# Side-chain changes in a minibinder against a carboxymuconolactone decarboxylase-like protein

The starting design is a 72-residue minibinder that lays its first two helices against a largely helical surface of its target, a carboxymuconolactone decarboxylase-like domain-containing protein. All structures and effects on binding described here are computational predictions, not measurements.

Target sequence: MKQRLQFFAKALEIMKGVSALNKAVDECGLEVSLLHLIKLRASQINGCSYCVEMHSREAGRDGETEQRLYLVSAWKESPLFSERERAAFAWTEAVTKIADHGVSDELYARTLEHFSEEELVKLSVAIGMINTWNRLCVPFHALHPMPSAKAA

Starting design: GVKALAELIQEAYLDSFKEMKALFSSGKFSREAVEFFIKWLIRNYIDYYPDVRTPENIQRAFNALMEFLLSL

Folding the sequences together gives this model.
């Protein structure tokens, strides 16, 4: 499988804007571990193999355990995640699937138990950012690295 | 090594390099866009080649990939 469309090449100026927002998200002040986890979770929901590979690898580089990474897709059934992390996962799922059920008042209230209003804006923009990458990588068939084998 | 990283990227993205060369030759892809694309590819693989993770070796990998693209 090869990349269907080279979106960096085809539209560099708008992609510079995407990259600038990505940098702002990475520097916004939320925990680096938290950002890795929600990016991985959204990417799993959206079926983005490029982003799943990238965010799993970057999380591991930054000290995340393999066991926690394996369990992100089943976070509800695992005791390995803090209440703040669980709130971030729930928010990530609801915002990623926003067209399915929206975001309830109950979820909003529970999320504010673990995130300030400022942090919740940052988290929501971070979720939008990873969803933007998923929406570029999936339709255009971005190819995740395969360092031990030749490209398919 | 630098060579191993560059060769892996060349093989993995050969069709993308051919498309980018065509866009560059037609004037639809600036030098800056070529450089951005190559830097993005290196970012994708660099964690698998920690020995390349120095400014000097990153520049060498970049130069090798730029030469490859321009040679197509």

The binder's second helix supplies most of the interface. Its Phe36 and Trp40 rest against target Phe8, its Arg43 and Asp47 form salt bridges with target Glu58, Arg57 and Arg61, and its Tyr48 reaches target Pro145 and Pro147. Each variant is made from, and compared with, the baseline: the best design up to that point.

## Tyr13Asp and Asp47Pro

In the Tyr13Asp and Asp47Pro variant, the binder's predicted hold on the target is weaker. Binder Tyr13 originally hydrogen-bonds to the backbone of target Leu143, while Asp47 pairs with two target arginines. No reliable pose emerges, but proline removes that charge and may also distort the second helix.

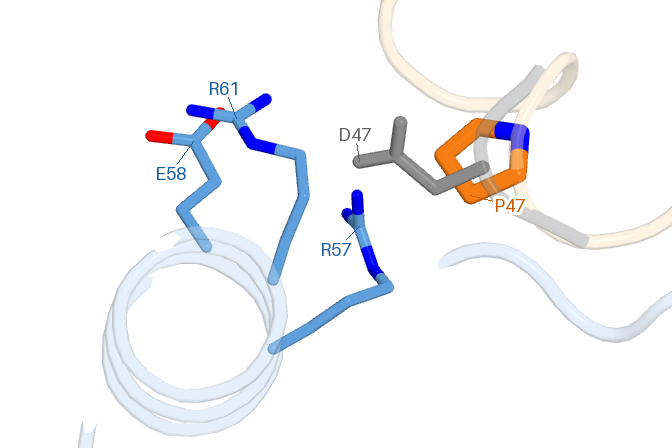
Asp47Pro beside target Arg57, Glu58 and Arg61, with the old side chain gray, the new one orange and target residues blue. Throughout, dashed lines are the polar contacts of just the one model drawn; a bond that most other predictions lack is treated as absent in the text.

## Asn44Glu and Tyr45Leu

Given Asn44Glu and Tyr45Leu, predicted binding stays about level, and neither change is kept. In the baseline, these second-helix residues touch target Tyr50 and Pro145, respectively. The variant's placement is uncertain, so contacts cannot explain the tolerance.

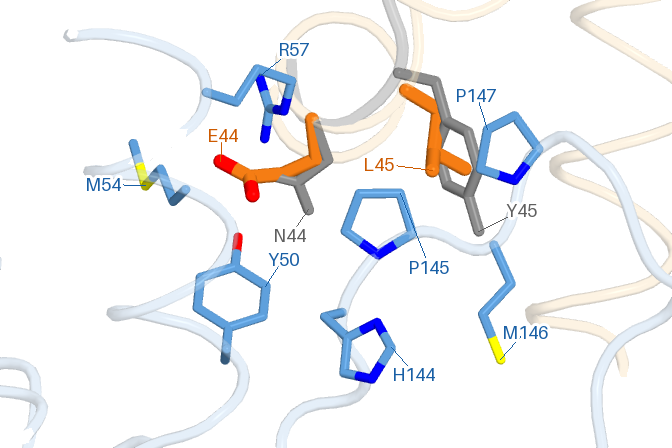
Asn44Glu and Tyr45Leu, laid onto the earlier pose, near target Tyr50, Arg57 and Pro145.

## Phe36His, Phe37Leu and Trp40Lys

Together, Phe36His, Phe37Leu and Trp40Lys seem to hurt predicted binding. The complex cannot be modelled with confidence. Two of the changes put polar side chains where aromatic rings covered target Phe8 and its neighbours, plausibly a poor match for that nonpolar surface.

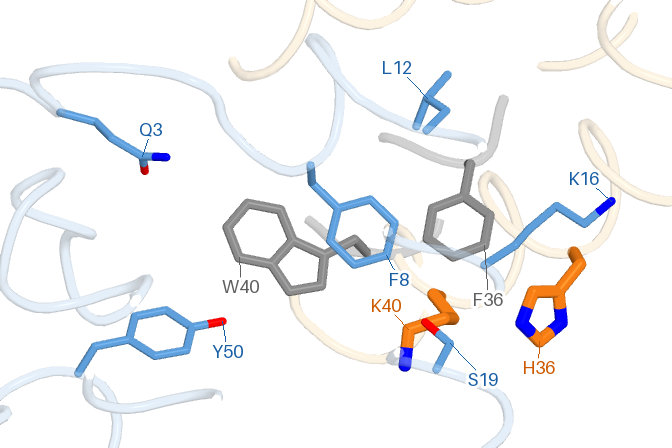
Trp40Lys and Phe36His near target Phe8, Leu12, Lys16 and Tyr50.

## Glu32Asp and Phe37Arg

Under Glu32Asp and Phe37Arg, computed affinity hardly moves, and the baseline stands. The shorter binder Asp32 gives up a salt bridge to target Lys16, while binder Arg37 gains packing against target Phe8. Elsewhere, binder Asp15 pairs with target Lys2 and binder Trp40 loses its packing against target Tyr50, so gains and losses may cancel.

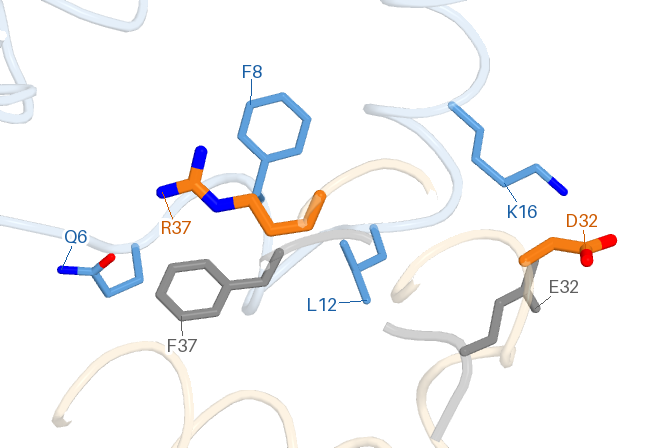
Phe37Arg and Glu32Asp with target Gln6, Phe8, Leu12 and Lys16.

## Leu23Asn and Tyr45Trp

Put simply, Leu23Asn and Tyr45Trp are predicted to leave the binder sticking much as before, and are not retained. Binder position 23 only grazes the target with either side chain. Tryptophan at 45 lies against target Pro145 as tyrosine did, suggesting that either ring serves.

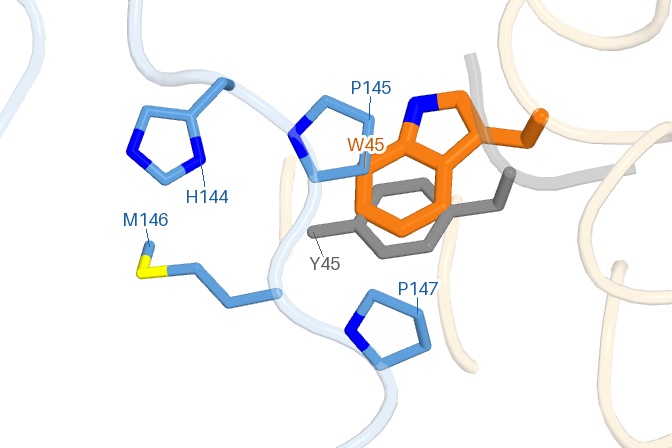
Tyr45Trp beside the target segment from His144 to Pro147.

## Leu23His and Tyr49Gln

With Leu23His and Tyr49Gln, the modelled hold is essentially unchanged, and the starting design remains the baseline. Binder His23 merely brushes target Ala9, and binder loop position 49 makes no lasting contact before or after, which probably explains the indifference.

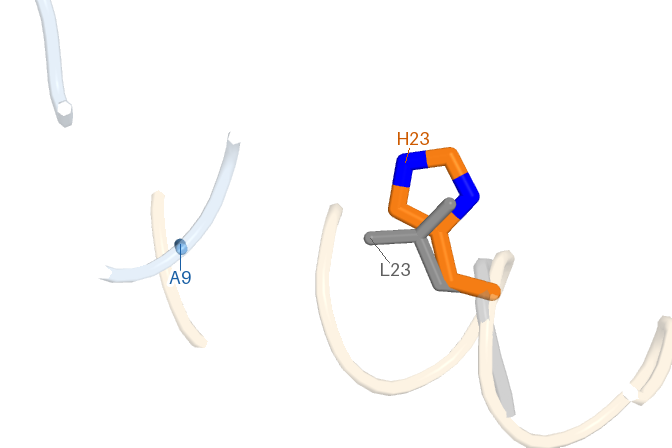
Leu23His near target Ala9, with the old binder laid onto the new pose.

## Met20Val and Phe36Ala

Predicted binding rises sharply with Met20Val and Phe36Ala, and both enter the baseline. In the binder's first helix, Val20 settles against target Ala9 and Leu12, whereas methionine had no stable contact. Binder Ala36 keeps target Phe8 but gives up Leu12 and Lys16.

Binder Asp15 and Glu19 also gain packing around target Gln6, although the salt bridge from binder Glu32 is lost. Removing bulk may let the helices seat more closely, but the two contributions cannot be separated.

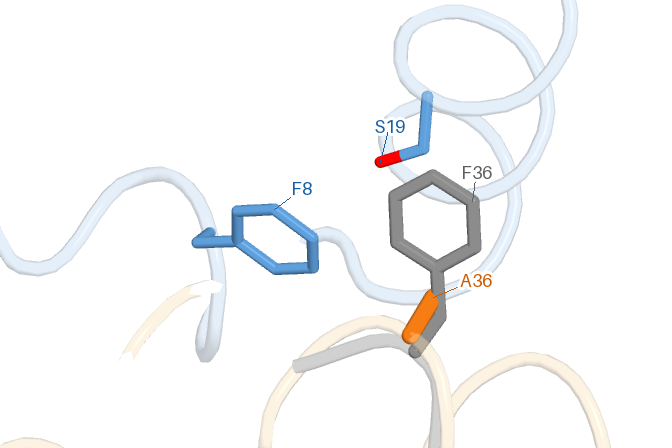
Phe36Ala near target Phe8 and Ser19, with the old binder laid onto the new pose.

## Phe29Leu and Phe37Val

Phe29Leu with Phe37Val appears to hurt computed binding badly. In the new baseline, binder Phe37 covers target Phe8 and Leu12. After the changes the pose shifts, both new side chains meet target Ala9, and binder Val20 loses target Leu12. Valine at 37 may be too short to span the hydrophobic patch.

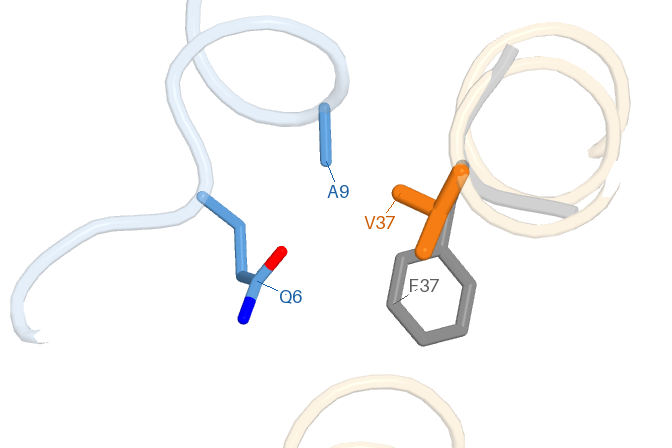
Phe37Val near target Gln6 and Ala9, with the old binder laid onto the new pose.

## Phe29Val and Phe37Trp

Under Phe29Val and Phe37Trp, expected affinity moves upward, and both are carried forward. Binder Trp37 spans target Phe8, Ala9 and Leu12, while the binder's loop residue Val29 rests on that same leucine, which phenylalanine only skimmed. Fuller hydrophobic coverage seems to outweigh the loss of several first-helix contacts with target Gln6, now met by binder Tyr13.

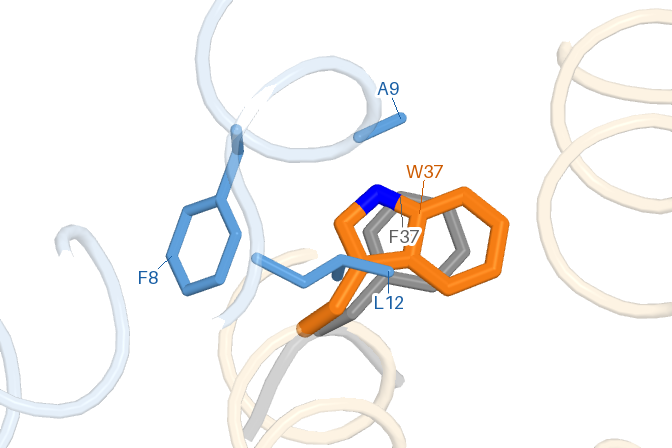
Phe37Trp with target Phe8, Ala9 and Leu12.

## Glu19Tyr, Ser30Val and Tyr45Met

Glu19Tyr, Ser30Val and Tyr45Met are predicted to make the binder stick less tightly. Binder Tyr19 trades a salt bridge with target Lys10 for packing, and binder Val30 lacks the hydroxyl that bonded to target Glu13. Binder Met45 adds contact with target Pro147, apparently too little to offset those polar losses.

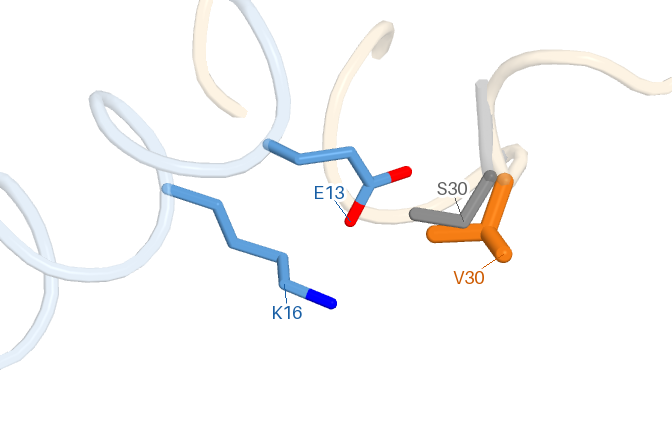
Ser30Val beside target Glu13 and Lys16.

## Val29Tyr and Ser30Trp

In the Val29Tyr and Ser30Trp variant, the computed hold is far weaker. Binder Tyr29 keeps target Leu12 and adds a hydrogen bond to the backbone of target Lys10, but binder Trp30 loses serine's side-chain and backbone bonds to target Glu13. The loop may be unable to seat two large rings here.

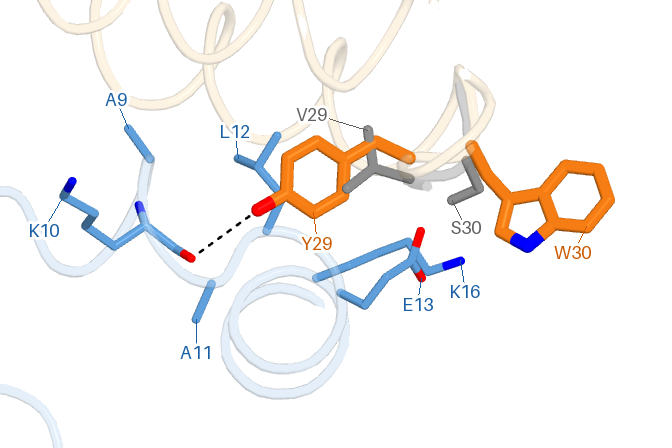
Val29Tyr and Ser30Trp near target Lys10, Leu12 and Glu13.

## Val29His, Asn44Trp and Tyr48Leu

Given Val29His, Asn44Trp and Tyr48Leu, predicted binding drops steeply. Binder His29 still touches target Leu12, and binder Trp44 exchanges hydrogen bonds for packing against target Tyr50, Leu143 and Pro145. Binder Leu48 loses tyrosine's hydrogen bonds to target Glu53 and Arg57 and nearly all its packing, a likely part of the penalty.

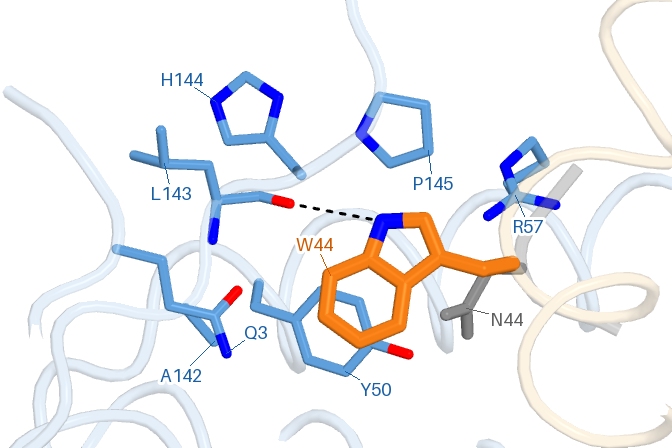
Asn44Trp among target Tyr50, Arg57, Leu143 and Pro145.

## Val29Lys and Arg43His

Val29Lys and Arg43His seem to do great harm to modelled binding. Binder His43 touches target Met54 but replaces the salt bridge to target Glu58 with a hydrogen bond, and binder Asn44 loses its backbone bond to target Arg57. Binder Lys29 stays against target Leu12, where a charge is probably unwelcome.

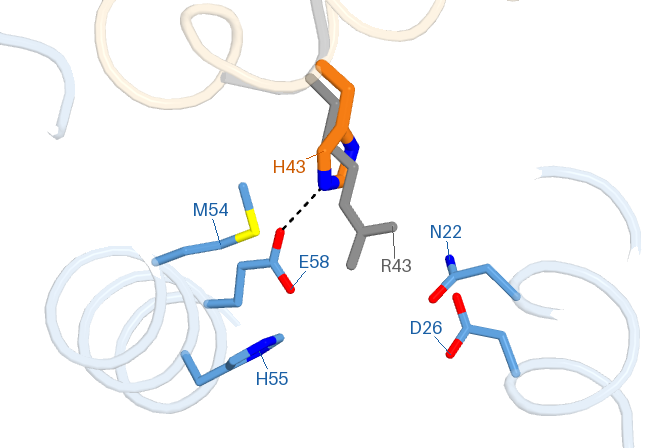
Arg43His near target Asp26, Met54 and Glu58.

## Glu19Tyr, Glu32Asn and Arg43Ile

Under Glu19Tyr, Glu32Asn and Arg43Ile, predicted affinity moves downward. Binder positions 19 and 43 lose their salt bridges to target Lys10 and Glu58, respectively, while binder position 32 remains at the fringe of target Lys16. Lost charge pairing is the simplest interpretation.

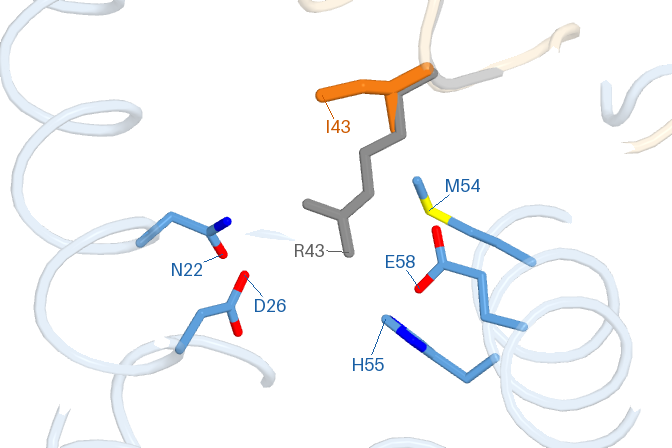
Arg43Ile near target Asp26, Met54 and Glu58.

## Leu8Glu, Trp40Tyr and Asn44Met

In short, Leu8Glu, Trp40Tyr and Asn44Met are expected to make the binder stick more tightly, and all three join the baseline. Binder Met44 replaces a hydrogen bond to target Tyr50 with packing against that ring and Pro145, keeping the backbone bond to target Arg57. Binder Tyr40 retains target Phe8 and Trp133 but loses Phe7, and binder position 8 makes no lasting contact either way. A flexible nonpolar chain at 44 plausibly helps, though its effect is not isolated.

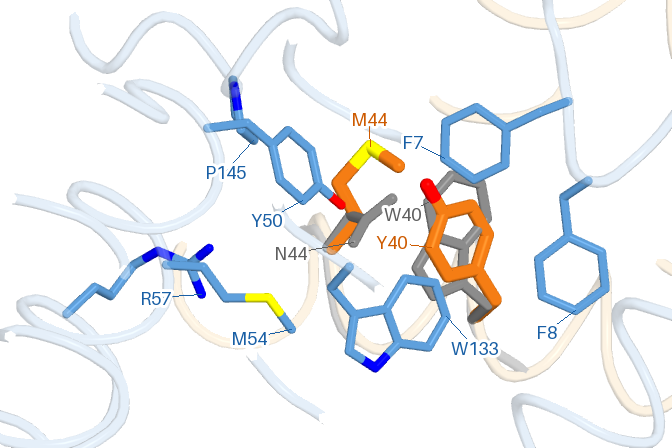
Trp40Tyr and Asn44Met with target Phe8, Tyr50, Trp133 and Pro145.

## Tyr13Asn and Arg53Lys

With Tyr13Asn and Arg53Lys, the binder's predicted hold is weaker. Binder Asn13 no longer reaches target Gln6, whereas binder Lys53 sits against the like-charged target Arg61 just as arginine did. The contacts therefore point tentatively to the missing tyrosine.

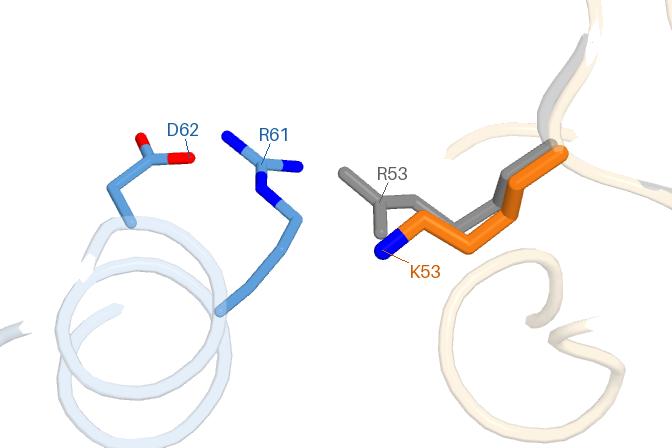
Arg53Lys beside target Arg61 and Asp62.

## Glu32Phe and Tyr48Asn

Computed binding drops with Glu32Phe and Tyr48Asn. Binder Glu32 pairs with target Lys16 again in this baseline, and phenylalanine offers only packing in its place. Binder Asn48 bonds to the backbone of target Met146 but abandons target Glu53, Arg57 and Pro145, presumably because it lacks tyrosine's reach and flat face.

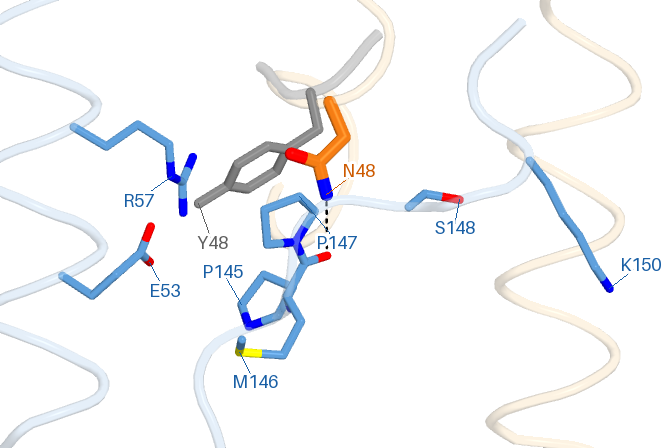
Tyr48Asn near target Glu53, Arg57, Pro145, Met146 and Pro147.

## Ala36His and Tyr40Ile

Ala36His and Tyr40Ile seem to hurt predicted binding severely. Binder His36 gains contacts, including a hydrogen bond to target Ser19, yet nearby binder Ala33 loses target Leu12 and Glu13, as though the larger residue props the helix away. Binder Ile40 also loses target Trp133, so either change could be responsible.

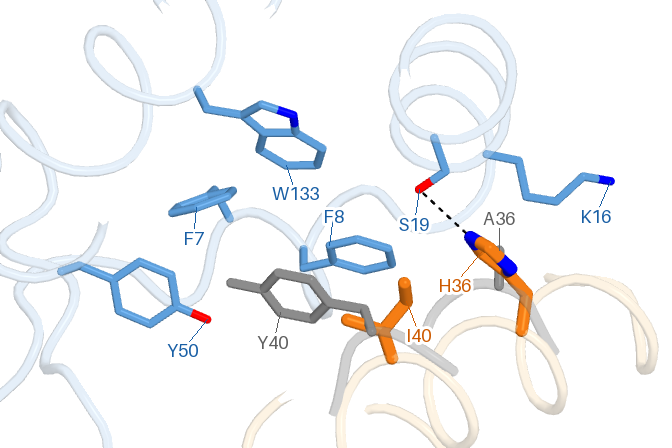
Ala36His and Tyr40Ile with target Phe8, Lys16, Ser19 and Trp133.

## The final design and the target's preferences

The best design overall carries Leu8Glu, Met20Val, Phe29Val, Phe36Ala, Phe37Trp, Trp40Tyr and Asn44Met. It is predicted to bind far better than the starting design, with a confidently modelled interface.

Final design: GVKALAEEIQEAYLDSFKEVKALFSSGKVSREAVEAWIKYLIRMYIDYYPDVRTPENIQRAFNALMEFLLSL

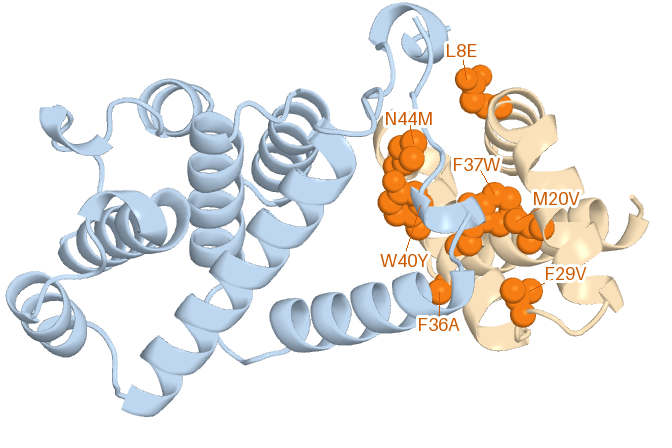
The whole final complex, with the target pale blue, the binder pale orange and side chains that differ from the start as orange spheres.

Because every variant combines changes, preferences at single positions are inferences. Around target Phe8, Ala9 and Leu12, the predictions favor a binder with small nonpolar residues at 20, 29 and 36 beside a broad aromatic at 37, with another aromatic at 40 reaching target Trp133. Further along, they favor binder Met44 against target Tyr50, and binder Tyr48 linking target Glu53 and Arg57 to the target's prolines.

Around this core, the predictions favor matched polar partners: binder Glu19 for target Lys10, binder Ser30 for target Glu13, binder Arg43 for target Asp26 and Glu58, and binder Asp47 for target Arg57 and Arg61. Binder positions 23 and 49 appear permissive. The predictions argue against bulk at binder positions 29, 30 and 36, against removing the rings at 13, 40 and 48, and against trading salt bridges for packing alone.